Client: The target is the YrhB domain-containing protein from Spirosoma.

Target sequence: MKTAVLYAFLIITCQSVKKHPTSKMTQQEARTIALEYMKTLDLDKPGEHFVIIDSKIIEKSYAWVFPITTEMHNKTGDIKYAVPGVGPIIVDRQHRTAHIAPTSVPIETYLKYYEDQLKKP

Starting nanobody, numbered sequentially: QVQLQESGGGLVQPGGSLRLSCAASGSITGIPQTGWYRQPPGKQREWVATIFPRGYPAYADSVKGRFAISRDNAKNTVYLQMNDLKPEDTAVYYCNAEWGLDPSWGQGTQVTVSS

Predicted complex (target, then binder):
Amino acid sequence: MKTAVLYAFLIITCQSVKKHPTSKMTQQEARTIALEYMKTLDLDKPGEHFVIIDSKIIEKSYAWVFPITTEMHNKTGDIKYAVPGVGPIIVDRQHRTAHIAPTSVPIETYLKYYEDQLKKP
Amino acid sequence: QVQLQESGGGLVQPGGSLRLSCAASGSITGIPQTGWYRQPPGKQREWVATIFPRGYPAYADSVKGRFAISRDNAKNTVYLQMNDLKPEDTAVYYCNAEWGLDPSWGQGTQVTVSS
């Protein structure tokens, strides 16, 4: 019996329940959160639809990492379709929240910083 | 819109020191993540150092122990103190600042380490 503790946080007026995050968040659960978060960023412009780069997804014990780029860049590899300044989406496995990582620091350096911030009392 | 201006580059002998400055101006809100990249002659731009908003620094392995990044929030300026400089440190140094999406970049300042 697991569950549902984080889902209860999303119910404003309903009393609901239960208990997680005892199980490991799956890639698909995290992907759904990342895609919903991407919509809030309003990144898409005519000709610049953003997608997750499936081959570069990273799993950490504390987060899932979803690199993103334009659909045309993902399909063709042609850098003229790349949009600078758009970092990967980080999905926090404990808090079930998402944010975008900065692009001006290597991703592994940022992830170490992020993990260290989670451990602060 | 934020503009960044580097200064402090120059010619220095191996083993010498330089301090680079990156001054921010324009519509500044909050404390950004700020850092330095460098582009050696004929090579791609490479990361050097970053200072996160709460003052946590991070460095590339090639500069640890020799370079120190710091920030003066009152002056909206980030510094890179470069000690024990080596010919391999020769590059154009660019600062950047990032409040969210889309970092701002400076125009670069040349550092040349040569006898």

Consultant: All structures and binding outcomes here are computed, not measured.

Client: The first variant is E98D. In CDR3, E98 rests against target P102 and hydrogen-bonds to the side chains and backbones of target T103 and S104.

Consultant: This is expected to hurt. Aspartate keeps only some of those bonds, probably because it is shorter. Binder Y37 gains a hydrogen bond, but N96 and D102 lose theirs.

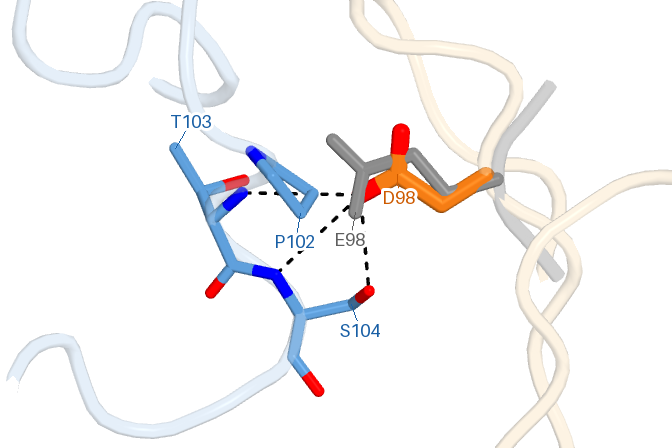
E98D beside target P102, T103 and S104, with the old side chain gray, the new orange and the target blue. Only one of the repeated predictions is pictured each time, with dashes for its possible hydrogen bonds; the text counts only contacts that most of the models share.

Client: What about F52Y+P103L? F52 in CDR2 lies against target V105, Y110 and Y113, while P103 in CDR3 touches target S104.

Consultant: The pair is expected to hurt badly, leaving no reliable binding pose. The added hydroxyl may suit that hydrophobic patch poorly, but this variant cannot separate the two mutations.

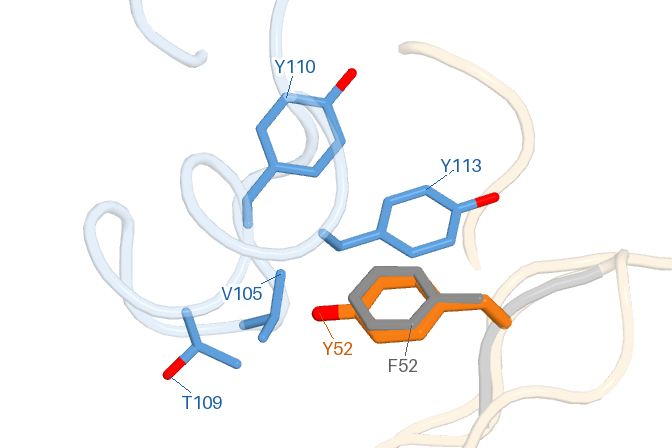
F52Y overlaid on the earlier pose, near target V105, Y110 and Y113.

Client: And L101D, where the CDR3 leucine contacts I100 on a target strand?

Consultant: Expect it to hurt severely. No convincing complex forms, plausibly because a charge replaces a hydrophobic contact.

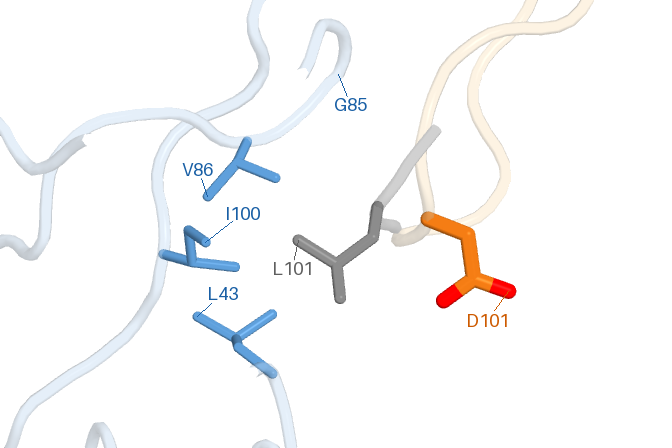
L101D overlaid on the earlier pose, near target L43 and I100.

Client: Binder N96 hydrogen-bonds to target S104. How does N96S fare?

Consultant: It is expected to hurt greatly, and the pose becomes uncertain. Serine may be too short to reach S104 or support the neighboring binder residues.

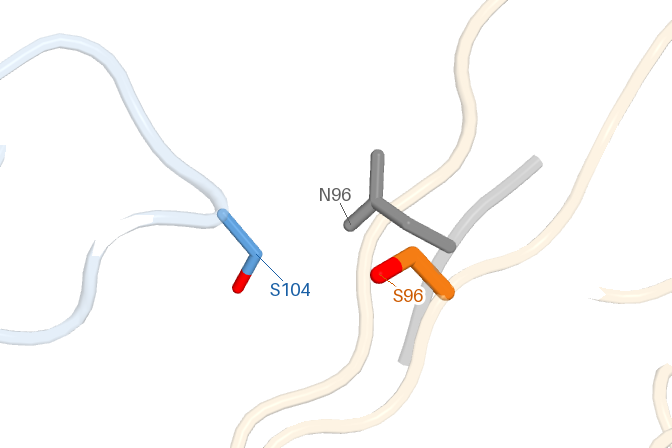
N96S beside target S104.

Client: In CDR3, D102 makes a backbone-to-backbone hydrogen bond with target G85. What does D102R do?

Consultant: It is expected to help, and it joins the parent sequence. Arginine keeps the bond and also leans against G85, so its longer side chain may add useful contact.

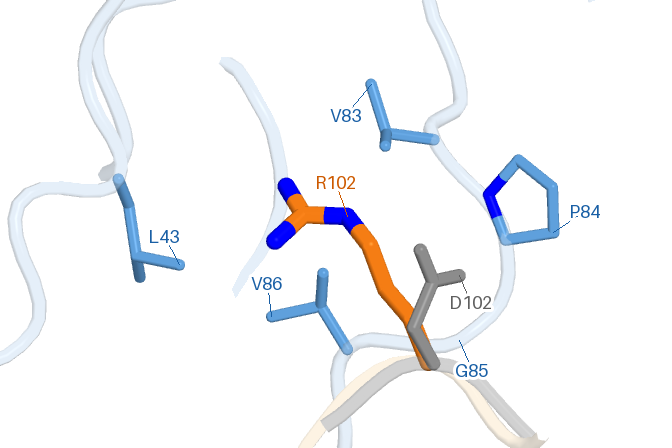
D102R near target P84, G85 and V86.

Client: Now P103L without F52Y, replacing the proline that touches target S104?

Consultant: This mutation is expected to help and is carried forward. Leucine only grazes target T103 and S104, and binder R102 loses its G85 contacts, so the contacts don't explain the gain. It does cast suspicion on F52Y in the earlier pair.

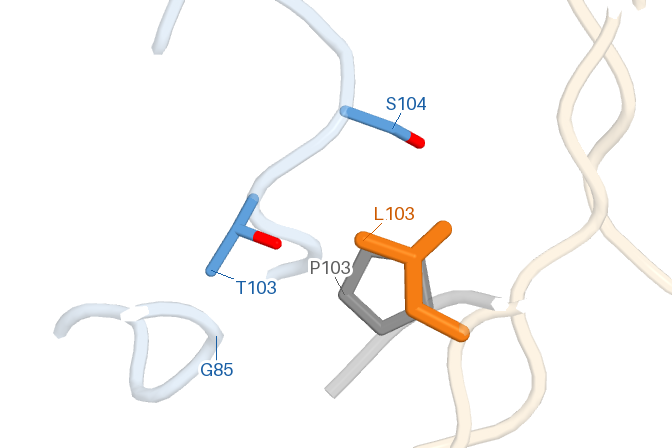
P103L near target G85, T103 and S104.

Client: Then L103F, enlarging that lightly touching leucine?

Consultant: The ring is expected to hurt. It reaches target G85, but binder R54 now sits close to target K120, and repulsion between those positive charges may contribute.

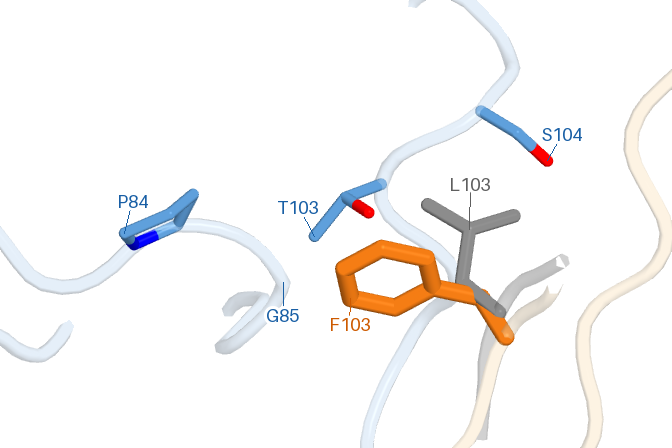
L103F near target G85, T103 and S104.

Client: Consider F52K+Y56V in CDR2. F52 covers the hydrophobic patch, while Y56 lies against Y113 and hydrogen-bonds to D116 on a target helix.

Consultant: Together they are expected to hurt heavily, with no dependable pose. Losing two rings and putting a charge on a hydrophobic surface could both matter.

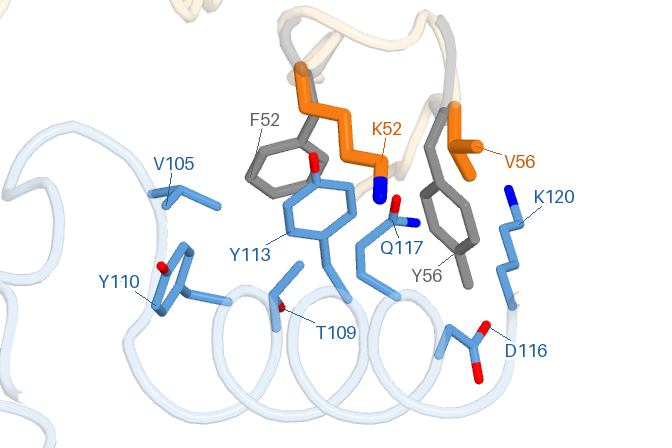
F52K+Y56V overlaid on the earlier pose, near target V105, Y110, Y113 and D116.

Client: What of Q33T+F52I? Q33 in CDR1 touches target P102 and hydrogen-bonds to S104, and F52 again contacts target V105, Y110 and Y113.

Consultant: This combination is also expected to hurt badly, and its placement is uncertain. Isoleucine may cover the patch poorly, though Q33T could share the blame.

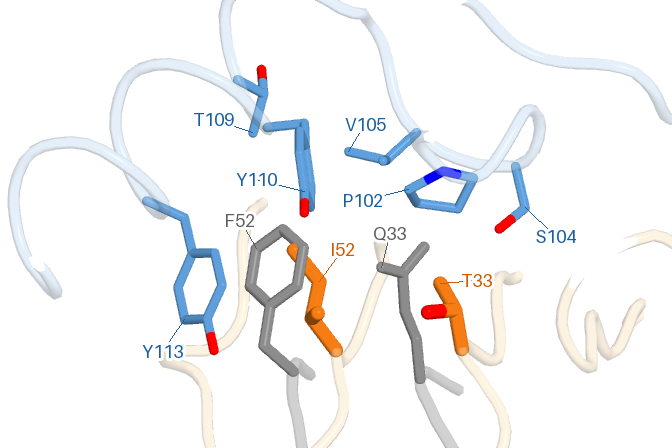
Q33T+F52I near target P102, S104, V105, Y110 and Y113.

Client: And F52L alone, on that same patch?

Consultant: Even this conservative mutation is expected to hurt severely. No trustworthy pose remains, suggesting that the two target tyrosines need a flat ring against them and that hydrophobicity alone is insufficient.

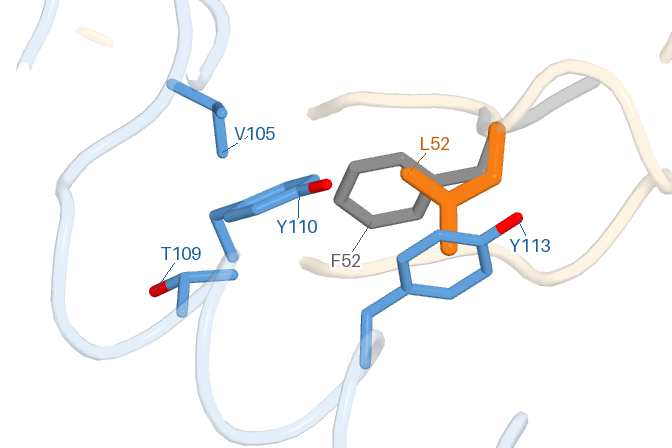
F52L overlaid on the earlier pose, near target V105, Y110 and Y113.

Client: How about E98L, replacing the glutamate bonded to target T103 and S104?

Consultant: Expect it to hurt greatly, with no settled pose. Leucine's side chain cannot hydrogen-bond, which probably leaves that target loop's polar groups without partners.

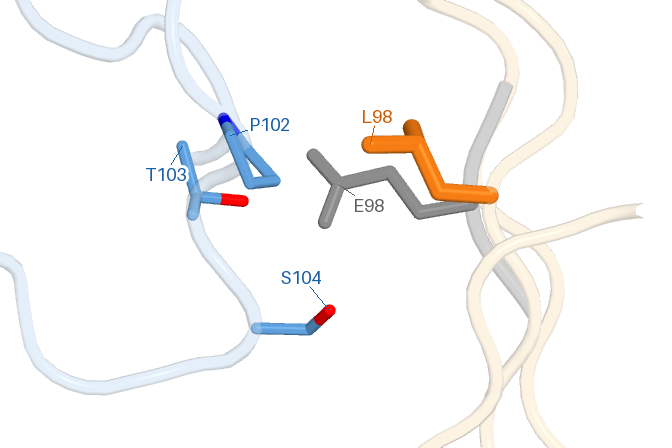
E98L overlaid on the earlier pose, near target P102, T103 and S104.

Client: Does E98Y differ, at the same hydrogen-bonding position?

Consultant: It is expected to hurt too, though less than leucine. Tyrosine lies against target P102 and S104, and binder L103 settles against S104, but glutamate's hydrogen bonds are gone. Packing seems to compensate only partly.

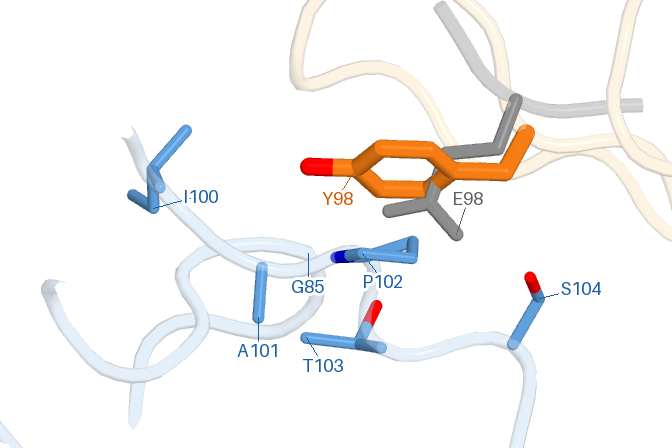
E98Y beside target P102, T103 and S104.

Client: What about Q33H, given glutamine's contact with target P102 and bond to S104?

Consultant: It is expected to make little difference, so the parent sequence stays. Histidine keeps the P102 contact and drops the bond, while binder E98 gains packing against S104. That bond looks dispensable.

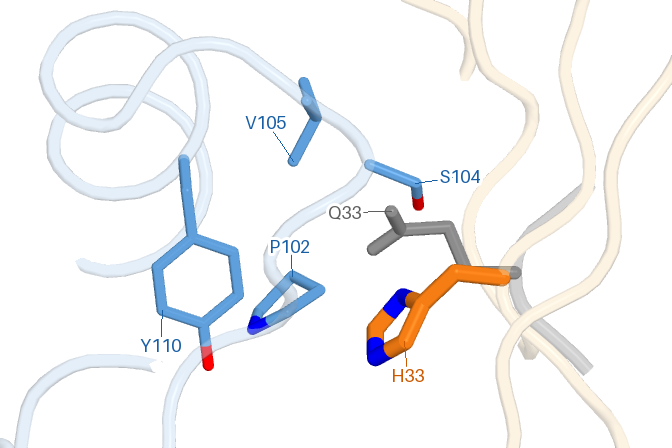
Q33H near target P102 and S104.

Client: Take Y56F+E98G. Y56 touches target Y113 and bonds to D116, and E98 bonds to target T103 and S104.

Consultant: The two are expected to hurt heavily, leaving the pose unresolved. Both remove hydrogen-bonding groups. The other E98 variants make glycine a likely culprit, but the value of Y56's hydroxyl remains unknown.

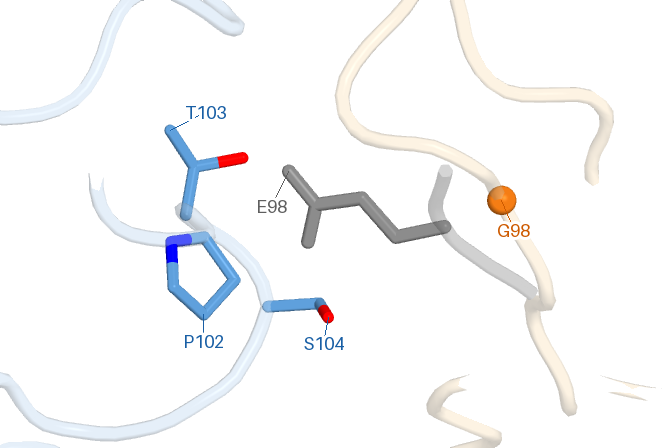
E98G overlaid on the earlier pose, near target P102, T103 and S104.

Client: And E98M, putting a similarly long side chain where glutamate bonds to that loop?

Consultant: Methionine is expected to hurt badly and gives no credible pose. Reach is apparently not enough without the carboxylate.

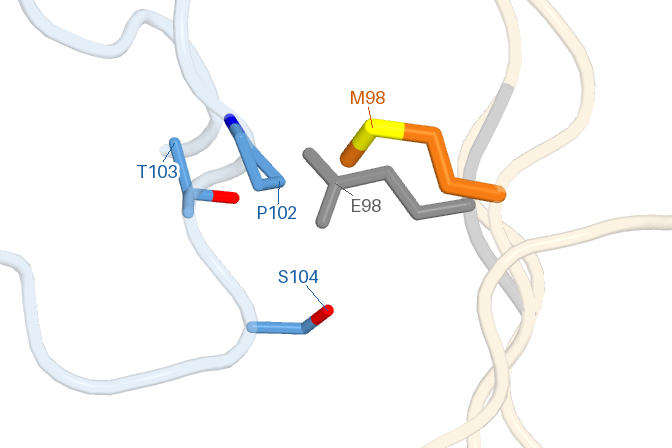
E98M overlaid on the earlier pose, near target P102, T103 and S104.

Client: In the parent sequence, L101 now touches target L43 as well as I100. How does L101M do?

Consultant: No real change is expected, and leucine stays. Methionine keeps both contacts and adds target L41. Taken with L101D, this suggests the site needs hydrophobic character but is lenient about shape.

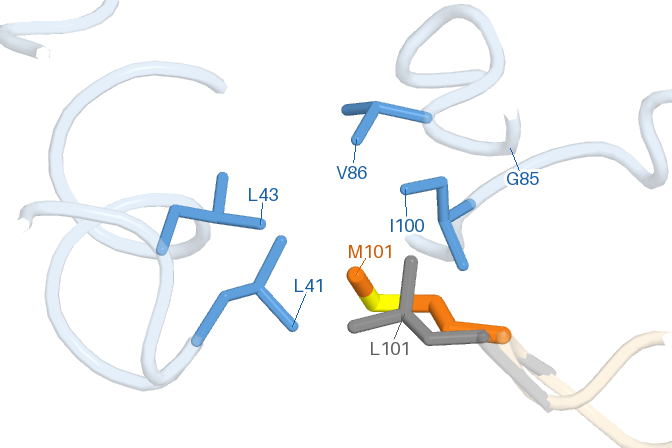
L101M near target L41, L43 and I100.

Client: What does Q33V do to the position that touches target P102 and bonds to S104?

Consultant: Valine is expected to help, and it enters the parent sequence. It only brushes S104, so direct contacts don't account for the gain. A smaller residue might leave more room for E98 against the target loop.

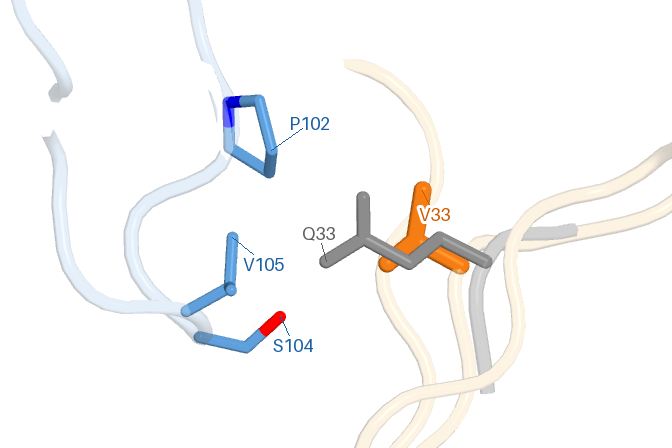
Q33V near target P102, S104 and V105.

Client: And R54D+W99S? R54 in CDR2 scarcely reaches target Q117, and W99 in CDR3 has no consistent target contact.

Consultant: The pair is expected to help, and both are kept. D54 lies against target Y113, hydrogen-bonds to Y113 and Q117, and forms a salt bridge with K120. S99 still has no stable contact. The charge reversal is a plausible cause, but neither mutation is tested alone.

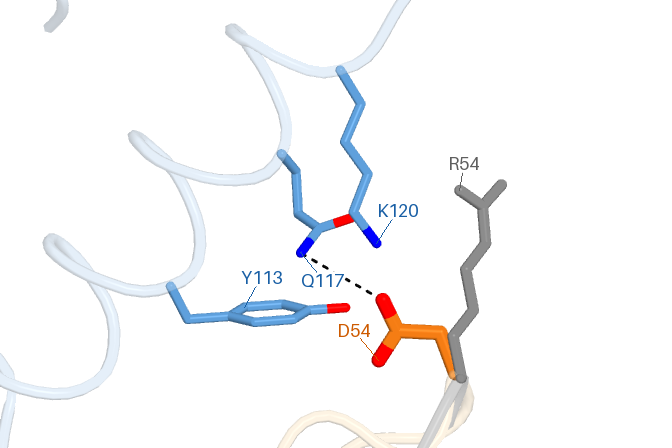
R54D beside target Y113, Q117 and K120.

Client: Which design comes out best overall?

Consultant: The one carrying Q33V+R54D+W99S+D102R+P103L. It is predicted to bind far better than the start, with a confidently modelled interface.

Final sequence: QVQLQESGGGLVQPGGSLRLSCAASGSITGIPVTGWYRQPPGKQREWVATIFPDGYPAYADSVKGRFAISRDNAKNTVYLQMNDLKPEDTAVYYCNAESGLRLSWGQGTQVTVSS

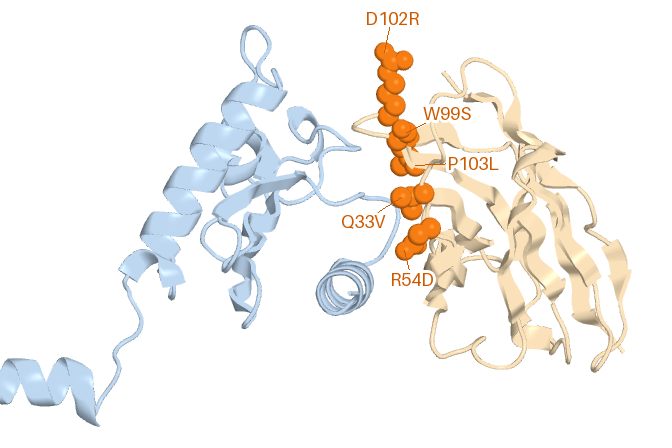
The final complex, with the target pale blue, the binder pale orange and the mutated side chains as orange spheres.

Client: So what does this target want from a binder?

Consultant: The predictions favor glutamate at binder position 98, hydrogen-bonding to target T103 and S104, and phenylalanine at 52, covering target V105, Y110 and Y113. They also favor keeping N96, although its bond is absent from the final model, and a hydrophobic leucine or methionine at 101 against target I100.

Along the target helix, the best design places Y56 against Y113 and D116, and the acidic D54 near K120. Binder Y37, W47 and T50 complete the contact with target S104, V105, P106 and T109, but are never varied. V33, R102 and L103 are favored despite little final contact.

The predictions argue against shortening E98 or removing its carboxylate, replacing F52, shrinking N96 to serine, and putting aspartate at 101 or phenylalanine at 103. A positive charge near target K120 is probably also best avoided.